Reading a nanobody interface through its mutants

The target is a nucleotidyltransferase domain-containing protein from the bacterium Geosporobacter subterraneus, possibly one domain of a longer chain. Proteins of this family typically transfer nucleotide groups onto other molecules.

Target sequence: MMNNSENKPISKELNQYQTIPLIIDVIIKQVDPQKIILFGSCAKRYISKNSDIDLCVVIDEIQSPKHKRKMKISLLEKLLQITEHEVDILICSKEEWEKNHKDKSTFIGKIAGEGELIYGR

The binder is a nanobody, a single antibody domain that reaches its target mainly through three loops, CDR1, CDR2 and CDR3. Both chains are numbered sequentially as shown, not by an antibody scheme.

Starting nanobody: QVQLQESGGGLVQAGGSLRLSCAASGNTSSIGFMGWYRQAPGKEREFVAGIIYILPIYADSVKGRFTISRDNAKNTVYLQMNSLKPEDTAVYYCAAVDASTRQDYWGQGTQVTVSS

Modelled complex:
Amino acid sequence: MMNNSENKPISKELNQYQTIPLIIDVIIKQVDPQKIILFGSCAKRYISKNSDIDLCVVIDEIQSPKHKRKMKISLLEKLLQITEHEVDILICSKEEWEKNHKDKSTFIGKIAGEGELIYGR
Amino acid sequence: QVQLQESGGGLVQAGGSLRLSCAASGNTSSIGFMGWYRQAPGKEREFVAGIIYILPIYADSVKGRFTISRDNAKNTVYLQMNSLKPEDTAVYYCAAVDASTRQDYWGQGTQVTVSS
Repeated sequence: MMNNSENKPISKELNQYQTIPLIIDVIIKQVDPQKIILFGSCAKRYISKNSDIDLCVVIDEIQSPKHKRKMKISLLEKLLQITEHEVDILICSKEEWEKNHKDKSTFIGKIAGEGELIYGR
Repeated sequence: QVQLQESGGGLVQAGGSLRLSCAASGNTSSIGFMGWYRQAPGKEREFVAGIIYILPIYADSVKGRFTISRDNAKNTVYLQMNSLKPEDTAVYYCAAVDASTRQDYWGQGTQVTVSS
């Protein structure tokens, strides 16, 4: 039986669009985010099969820096099973987002201004 | 487990408009992408427009002329095609990706013909 679910894209036309939805689904199931923002080169060009995938993941609460680090490691481990694209994930709390998203001098503020909302609840 | 039904194709004069619909039925809870591809005779199928969750994405050739939208209550995606050109003539296919199963689904296609 051929190994076909994670290592074989459905079709060439869907490769990039298949990858991003799969990544988003994993994030939703693992951390139940309030929102996910796509930023960086993918957000600026809309279509790129070779670009790094940059995501900002806003969650309701971060209990500690250790909790945040474990969550990020767990996500990245699962994403390696889905894609060979480099995926960069910034995790922040709702509080950090609300504090900084209008302040363009902060990294979160820059993401809010330049990124595209891809998921929200 | 997902069935896609396209509608709204037809014959239209250059400069005119058409609206395509794609209704999804079945087990649609994990659909992370819905969108449109097209294939002209002798050419490979090419991406036109899609929605990744809530984010619309467009091919450069249609940006500014085509608008994609989604009605979640009806599990339906629409492609509003304005300022149509003869080069937009193709069979338009609806596509969806179930993000959980990593399976894609395709409709049977609807013909769009733009006469000059």

The site combines a helical stretch of the target around Tyr17 to Lys29, the loop just before it, and an edge strand from Glu116 to Gly120. Oily residues such as Pro21, Leu22 and Ile118 sit beside charged ones such as Lys29 and Arg45. In the starting model, the nanobody's CDR2 lies along the strand and helix, CDR3 covers the helix near Leu22, and framework residues Tyr37, Phe47 and Trp106 rest near Leu14 and Tyr17. Every structure and every verdict on binding here is a computer's estimate, not a measurement. Each mutant is compared with the parent, meaning the best design so far, and replaces it only if it is predicted to do better.

The first mutant carries Tyr53→Ser in CDR2. In the parent, Tyr53 lies against the target's Pro21, Ile24, Ile28, Ile118 and Tyr119. The edit is predicted to be strongly deleterious, and the parent stays. The model no longer places the complex with confidence, so Ser53's contacts can't be read. A likely reason is that serine is too small and polar to replace a broad aromatic ring on this oily patch.

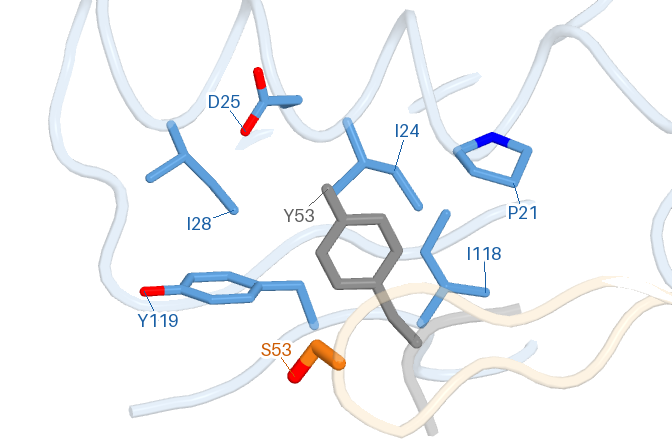
Close-up of Tyr53→Ser, with the old side chain in gray, the new one in orange and the target's Pro21, Ile24, Asp25, Ile28, Ile118 and Tyr119 in blue. The close-ups each come from a single predicted structure, whose polar contacts are dashed; the text counts only contacts that most of the models share.

Next comes Phe33→Ile/Ala59→Tyr. Phe33, in CDR1, packs against the target's Tyr17, while Ala59, at the end of CDR2, has no steady contact. This mutant is predicted to bind far more weakly, so the parent is unchanged. Again the modelled pose is too uncertain to interpret, and nothing shows which edit does the harm.

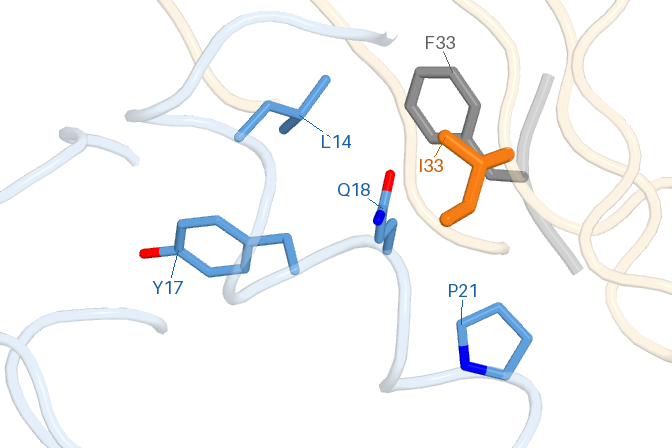
Close-up of Phe33→Ile, with the target's Leu14, Tyr17, Gln18 and Pro21.

The following mutant has Ile54→Trp in CDR2. Ile54 packs on the target's Leu117 and Ile118, and its backbone hydrogen-bonds with the backbone of Ile118. In silico, the mutant underperforms the parent by a wide margin and is set aside. Trp54 still touches Ile118, but the backbone pairing and the Leu117 contact are gone, and the whole pose shifts. Binder residues Tyr37, Ile52 and Tyr53 each lose a contact, while Ile57 gains one with the target's Arg45. Tryptophan is probably too bulky for this spot beside the strand.

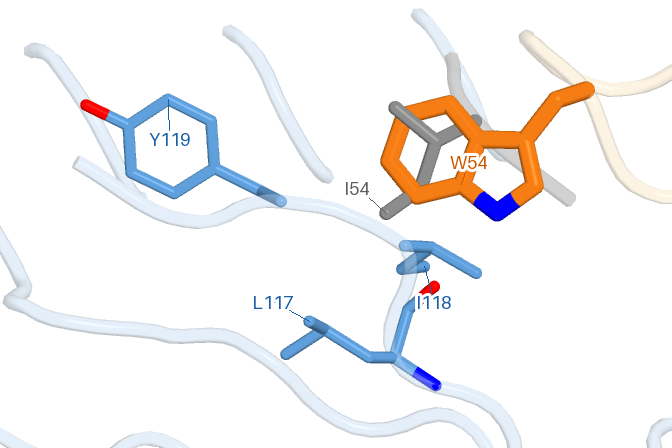
Close-up of Ile54→Trp, with the target's Leu117, Ile118 and Tyr119.

In CDR3, Asp104→Tyr changes an acidic residue that packs on the target's Ile10 and Leu14. The result is a clear predicted gain, and this mutant becomes the parent. Tyr104 makes only light contact with a wider set of target residues, from Pro9 to Lys12 plus Gln18 and Leu22. Nearby, the binder's Phe33 now reaches Pro21, and its Tyr37 packs on Gln18 and hydrogen-bonds with Asn15. Removing a negative charge from a partly oily surface may be what helps.

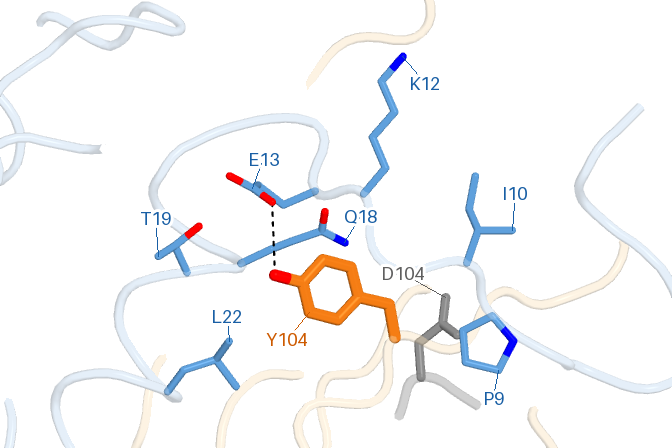
Close-up of Asp104→Tyr, with the target's Pro9, Ile10, Lys12, Glu13, Gln18, Thr19 and Leu22.

Arg102→Tyr sits two positions earlier in CDR3. In the current parent, Arg102 lies along the target's Leu22 and Ile82. The edit brings a large predicted loss, and the parent is kept. The model has no settled arrangement for Tyr102, so its contacts say little. Tyrosine does lack arginine's positive charge, which may matter here.

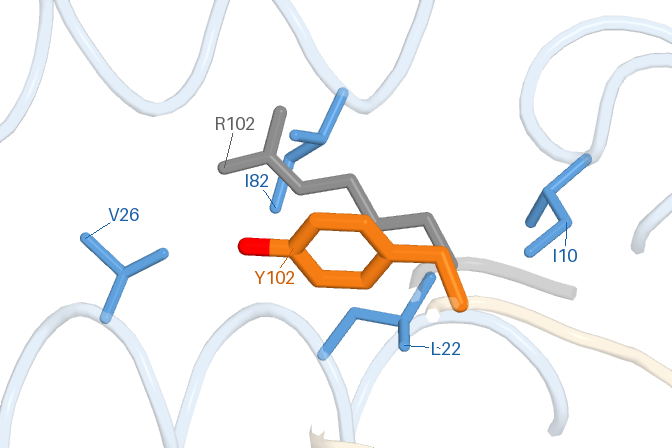
Close-up of Arg102→Tyr, with the target's Ile10, Leu22, Val26 and Ile82.

Two neighbors in CDR1 change together in Gly32→Ala/Phe33→Ala. Gly32 only grazes the target's Pro21, whereas Phe33 packs on Tyr17, Gln18 and Pro21. The pair outperforms the parent in silico and is carried forward. Ala33 keeps just the Pro21 contact, and Ala32 still only grazes that residue. Elsewhere, the binder's Ala99 lets go of Pro21 and Leu22, and Ser100 loses its hydrogen bond to Lys29. Contacts are lost rather than gained, so they don't explain the improvement, nor can it be assigned to either edit.

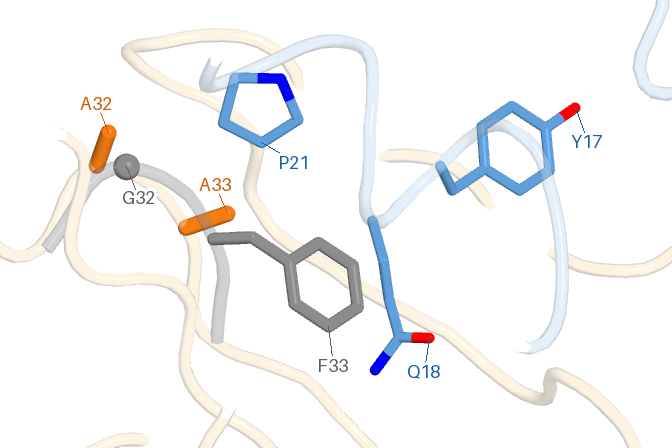
Close-up of Phe33→Ala/Gly32→Ala, with the target's Tyr17, Gln18 and Pro21.

Leu55→Val/Arg102→Thr joins a CDR2 edit to one in CDR3. Leu55 packs on the target's Glu116 and Ile118, and Arg102 on Leu22 and Ile82. Together the edits are predicted to be severely deleterious, and the parent holds. No reliable contacts can be read for either new residue. The loss of arginine is a plausible contributor, given the result with Tyr102, but the valine's share is unknown.

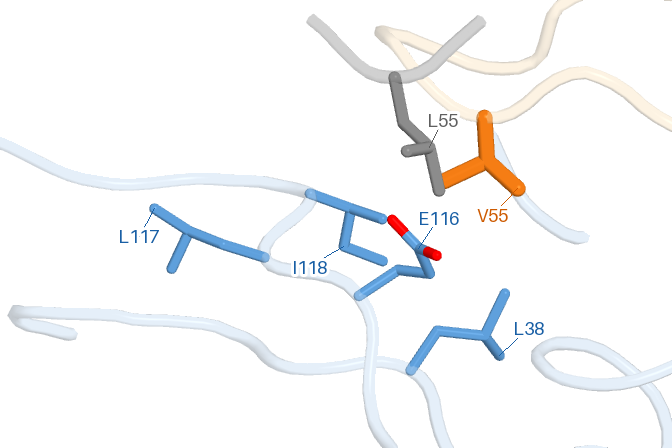
Close-up of Leu55→Val, with the target's Leu38, Glu116, Leu117 and Ile118.

Ile57→Tyr/Gln103→Trp again pairs CDR2 with CDR3. Ile57 packs on the target's Tyr17 and Arg45; Gln103 has no steady partner. The mutant is predicted to bind much more weakly than the parent, which remains in place. Tyr57 keeps Tyr17 but loses Arg45, and the binder's Tyr37 loses Leu14. Trp103 does find Asn7, Lys8 and Pro9, so new contacts alone don't guarantee a better prediction. The two edits can't be told apart.

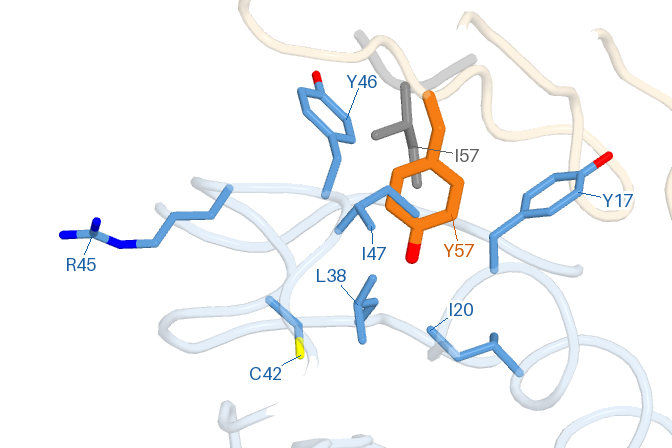
Close-up of Ile57→Tyr, with the target's Tyr17, Ile20, Leu38, Cys42, Arg45, Tyr46 and Ile47.

Position 104 is revisited with Tyr104→Thr. Tyr104 now packs on the target's Ser11, Glu13, Gln18 and Leu22. The exchange is predicted to be neutral, so the parent isn't replaced. Thr104 gives up that packing for a hydrogen bond to Gln18. Binder residue Ala32 gains Pro21, while Tyr53 loses Ile118 and Ile57 loses Arg45. The polar bond to Gln18 may offset the smaller contact area.

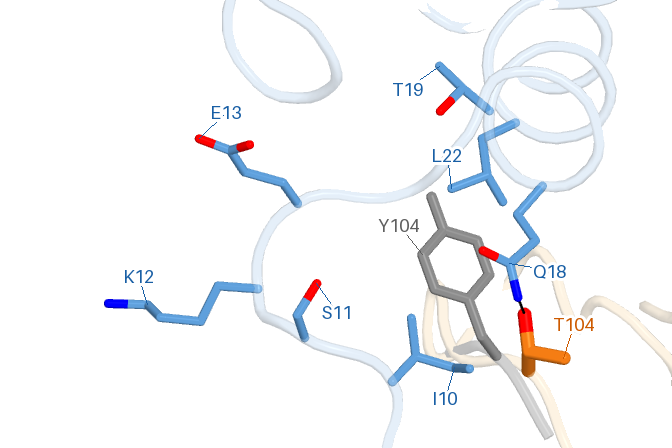
Close-up of Tyr104→Thr, with the target's Ile10, Ser11, Lys12, Glu13, Gln18, Thr19 and Leu22.

Arg102→Ile/Tyr104→Leu makes both CDR3 positions oily. The old residues cover Leu22 and Ile82 from position 102, and Ser11, Glu13, Gln18 and Leu22 from position 104. A large predicted loss follows, and the parent stays. Ile102 packs on the target's Ile10 and Leu22, but Leu104 keeps only Gln18. The binder's Tyr37 and Tyr53 also lose Leu14 and Ile118, though Ala32 gains Pro21. This mutant alone can't divide the blame.

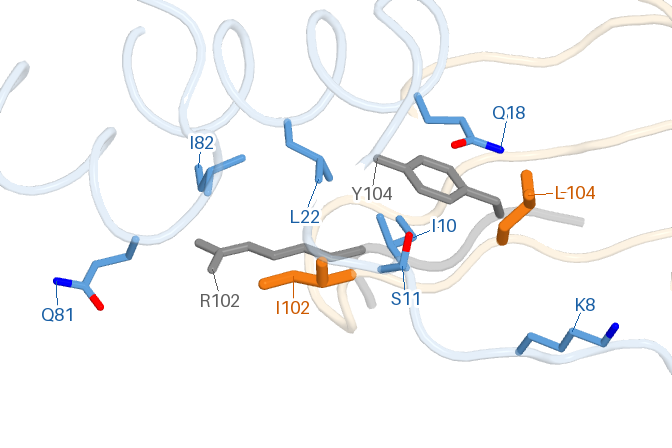
Close-up of Tyr104→Leu/Arg102→Ile, with the target's Lys8, Ile10, Ser11, Gln18, Leu22, Gln81 and Ile82.

Tyr105→Ser changes a CDR3 residue at the rim, which comes only lightly near the target's Asn4. The mutant underperforms the parent in silico and isn't adopted. Ser105 has no steady contact, and the binder's Ile57 loses Arg45. These small changes hardly account for the loss; the reason stays open.

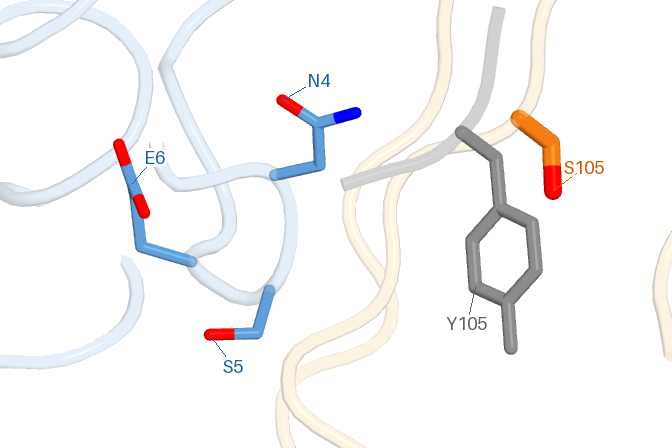
Close-up of Tyr105→Ser, with the target's Asn4, Ser5 and Glu6.

Arg102→Ser tests position 102 alone, where arginine spans Leu22 and Ile82. It is predicted to be strongly deleterious, and the parent is retained. Ser102 keeps Leu22 but not Ile82, and the pose shifts. The binder's Tyr53 gains a hydrogen bond to the backbone of Asp25, while Ile57 loses Arg45. Serine lacks both the length and the charge of arginine, a likely handicap.

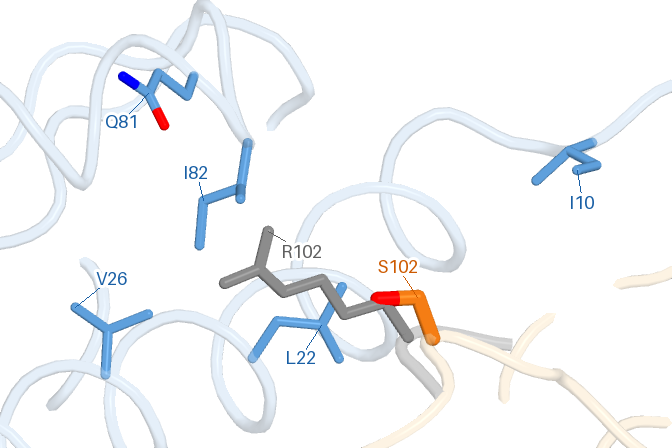
Close-up of Arg102→Ser, with the target's Ile10, Leu22, Val26, Gln81 and Ile82.

Pro56→Thr/Tyr58→Gln alters the far end of CDR2. The backbone of Pro56 hydrogen-bonds to the target's Arg45, and Tyr58 just grazes the same residue. This double mutant is predicted to bind more tightly and becomes the new parent. Thr56 keeps the backbone bond, and Gln58 still only grazes Arg45. With contacts essentially unchanged, the model offers no clear reason, and the edits share the credit.

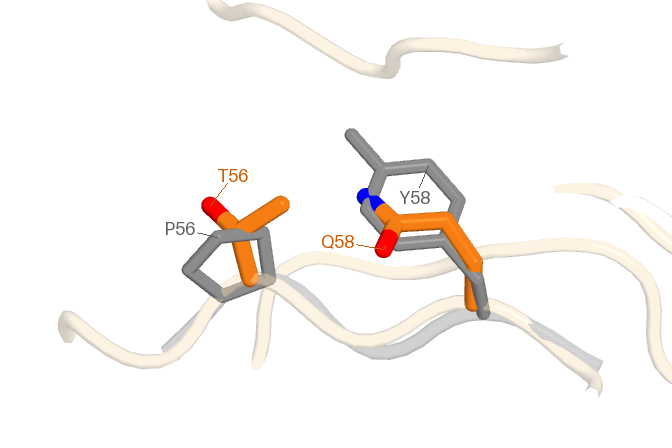
Close-up of Pro56→Thr/Tyr58→Gln, with no target residues drawn.

Arg102→Ile now appears without a partner, replacing the arginine that rests on Leu22 and Ile82. The mutant falls far behind in silico, leaving the parent as it was. Ile102 holds Leu22 but loses Ile82. The binder's Ile52 gains Ile20 and its Ser100 a hydrogen bond to Lys29, yet Tyr37 loses Leu14 and Gln18, and the binder's own Arg45 loses Leu14. Isoleucine is oily enough for Leu22, so the missing positive charge may again be the problem.

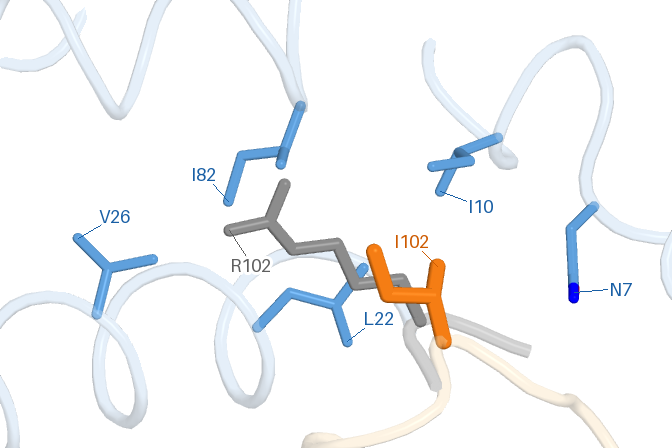
Close-up of Arg102→Ile, with the target's Asn7, Ile10, Leu22, Val26 and Ile82.

Leu55→Phe/Tyr104→Phe places a phenylalanine in each of two loops. Leu55 packs on the target's Glu116 and Ile118, and Tyr104 on Lys12, Glu13, Gln18 and Leu22. The combination is predicted to bind far more weakly, so the parent survives. Phe55 adds Leu38 to its old contacts, while Phe104 touches only Leu14 and Gln18. The pose shifts, costing the binder's Tyr37 its bond with Asn15, Arg45 its packing on Leu14, and Tyr53 its bond to the backbone of Pro21. Which phenylalanine is responsible remains unresolved.

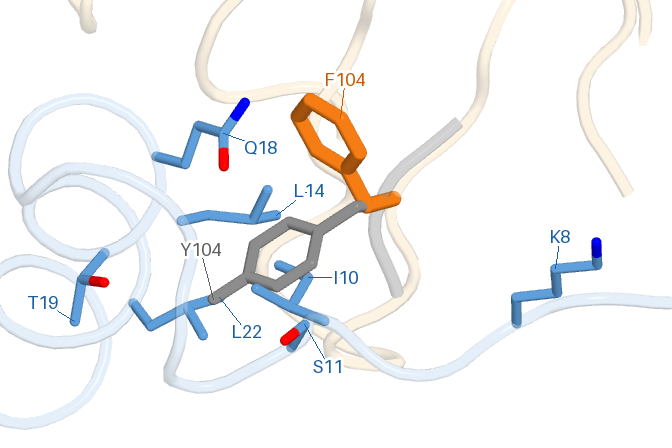
Close-up of Tyr104→Phe, with the target's Lys8, Ile10, Ser11, Leu14, Gln18, Thr19 and Leu22.

Val97→Phe enlarges a residue at the start of CDR3 that packs on the target's Gln18, Pro21 and Leu22. A predicted loss results, and the edit is dropped. Phe97 keeps Pro21 and Leu22 but not Gln18, and the pose moves. The binder gains a salt bridge from Arg102 to Asp25, a backbone hydrogen bond from Ala99 to Lys29 and packing of Ile52 on Ile20. It loses Ile52's contact with Tyr17 and the hydrogen bonds of Tyr37 with Asn15 and of Tyr53 to the Pro21 backbone. The extra bulk probably disturbs a close fit.

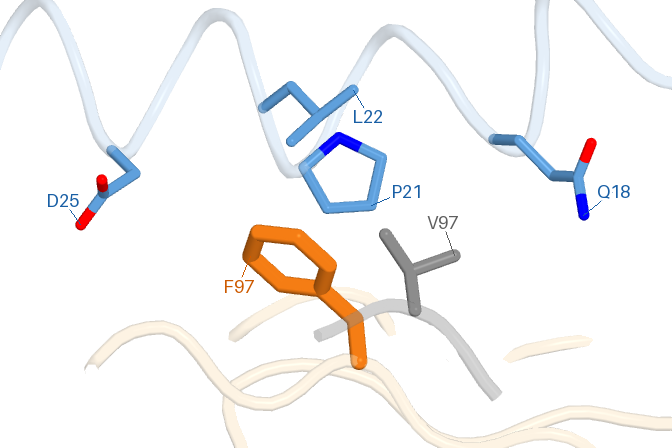
Close-up of Val97→Phe, with the target's Gln18, Pro21, Leu22 and Asp25.

Tyr104→Asn puts a small polar side chain where tyrosine covers Lys12, Glu13, Gln18 and Leu22. It is predicted to be deleterious, and the parent stands. Asn104 packs only on Gln18. The binder's Tyr37 loses Asn15 and Gln18, and its Arg45 leaves Leu14 to sit by the target's Lys8, a like charge. Ile52 gains Ile20. Asparagine's smaller, more polar side chain likely gives up too much packing.

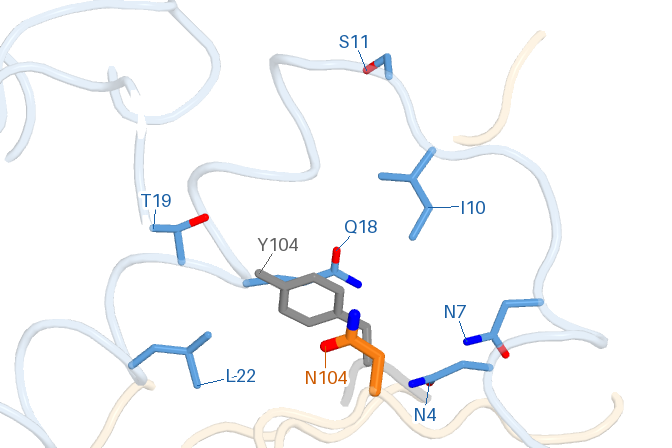
Close-up of Tyr104→Asn, with the target's Asn4, Asn7, Ile10, Ser11, Gln18, Thr19 and Leu22.

Ile57→Arg brings a positive charge to the CDR2 position that packs on the target's Tyr17 and Arg45. The mutant is predicted to bind more weakly, and the parent is kept. Arg57 forms a salt bridge with Glu116, hydrogen-bonds to the backbone of Cys42 and packs on Tyr46. Meanwhile, the binder's Tyr53 loses its bond to the Pro21 backbone and Trp106 its contact with Gln18. The new polar contacts apparently don't repay the lost oily packing.

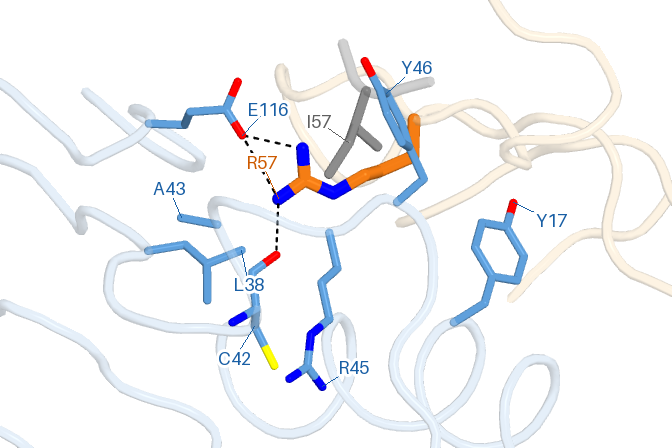
Close-up of Ile57→Arg, with the target's Tyr17, Leu38, Cys42, Ala43, Arg45, Tyr46 and Glu116.

The overall best is therefore the parent that emerged from Pro56→Thr/Tyr58→Gln. It also carries Asp104→Tyr and Gly32→Ala/Phe33→Ala, and shows a large predicted gain over the starting nanobody.

Best design: QVQLQESGGGLVQAGGSLRLSCAASGNTSSIAAMGWYRQAPGKEREFVAGIIYILTIQADSVKGRFTISRDNAKNTVYLQMNSLKPEDTAVYYCAAVDASTRQYYWGQGTQVTVSS

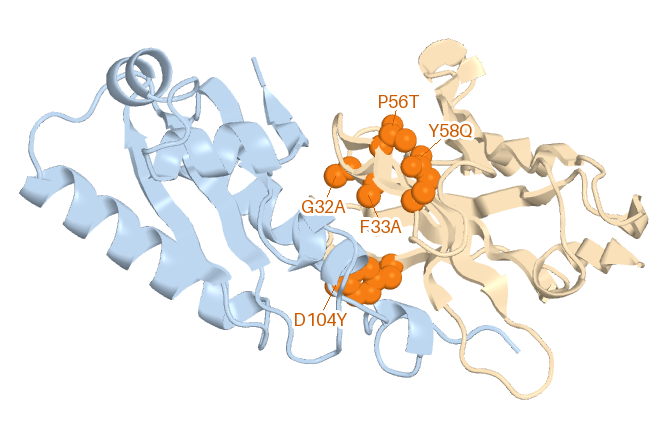
The whole final complex, with the target in pale blue, the binder in pale orange and the side chains that differ from the start as orange spheres.

What does this target want from a binder? The predictions favor an oily, well-fitted CDR2. Position 53 wants a large aromatic such as tyrosine over Pro21, Ile24 and Ile118, and serine should be avoided. Position 54 suits a compact oily residue that lets the backbone pair with Ile118; tryptophan fares badly. Isoleucine is the best choice tried at 57, where arginine loses. Leucine is worth keeping at 55, though valine and phenylalanine have failed there only alongside other edits.

In CDR3, arginine at 102 is the firmest preference: tyrosine, serine and isoleucine each bring a large predicted loss on their own. At 104, tyrosine is favored over aspartate and asparagine, with threonine an even match; leucine and phenylalanine have been tried only in losing pairs. Valine fits better than phenylalanine at 97, and tyrosine at 105 is best left alone, even though its contacts don't show why.

Some lessons belong to pairs. Alanines at 32 and 33 are favored together, as are threonine at 56 and glutamine at 58, but no single member has earned the credit. The binder's Tyr37, Phe47, Ile52 and Trp106 also line the modelled interface but haven't been varied, so their importance is only suggested. More broadly, a new contact is no promise of a better prediction: several losing mutants gain a bond or a packing partner while the surrounding fit comes apart.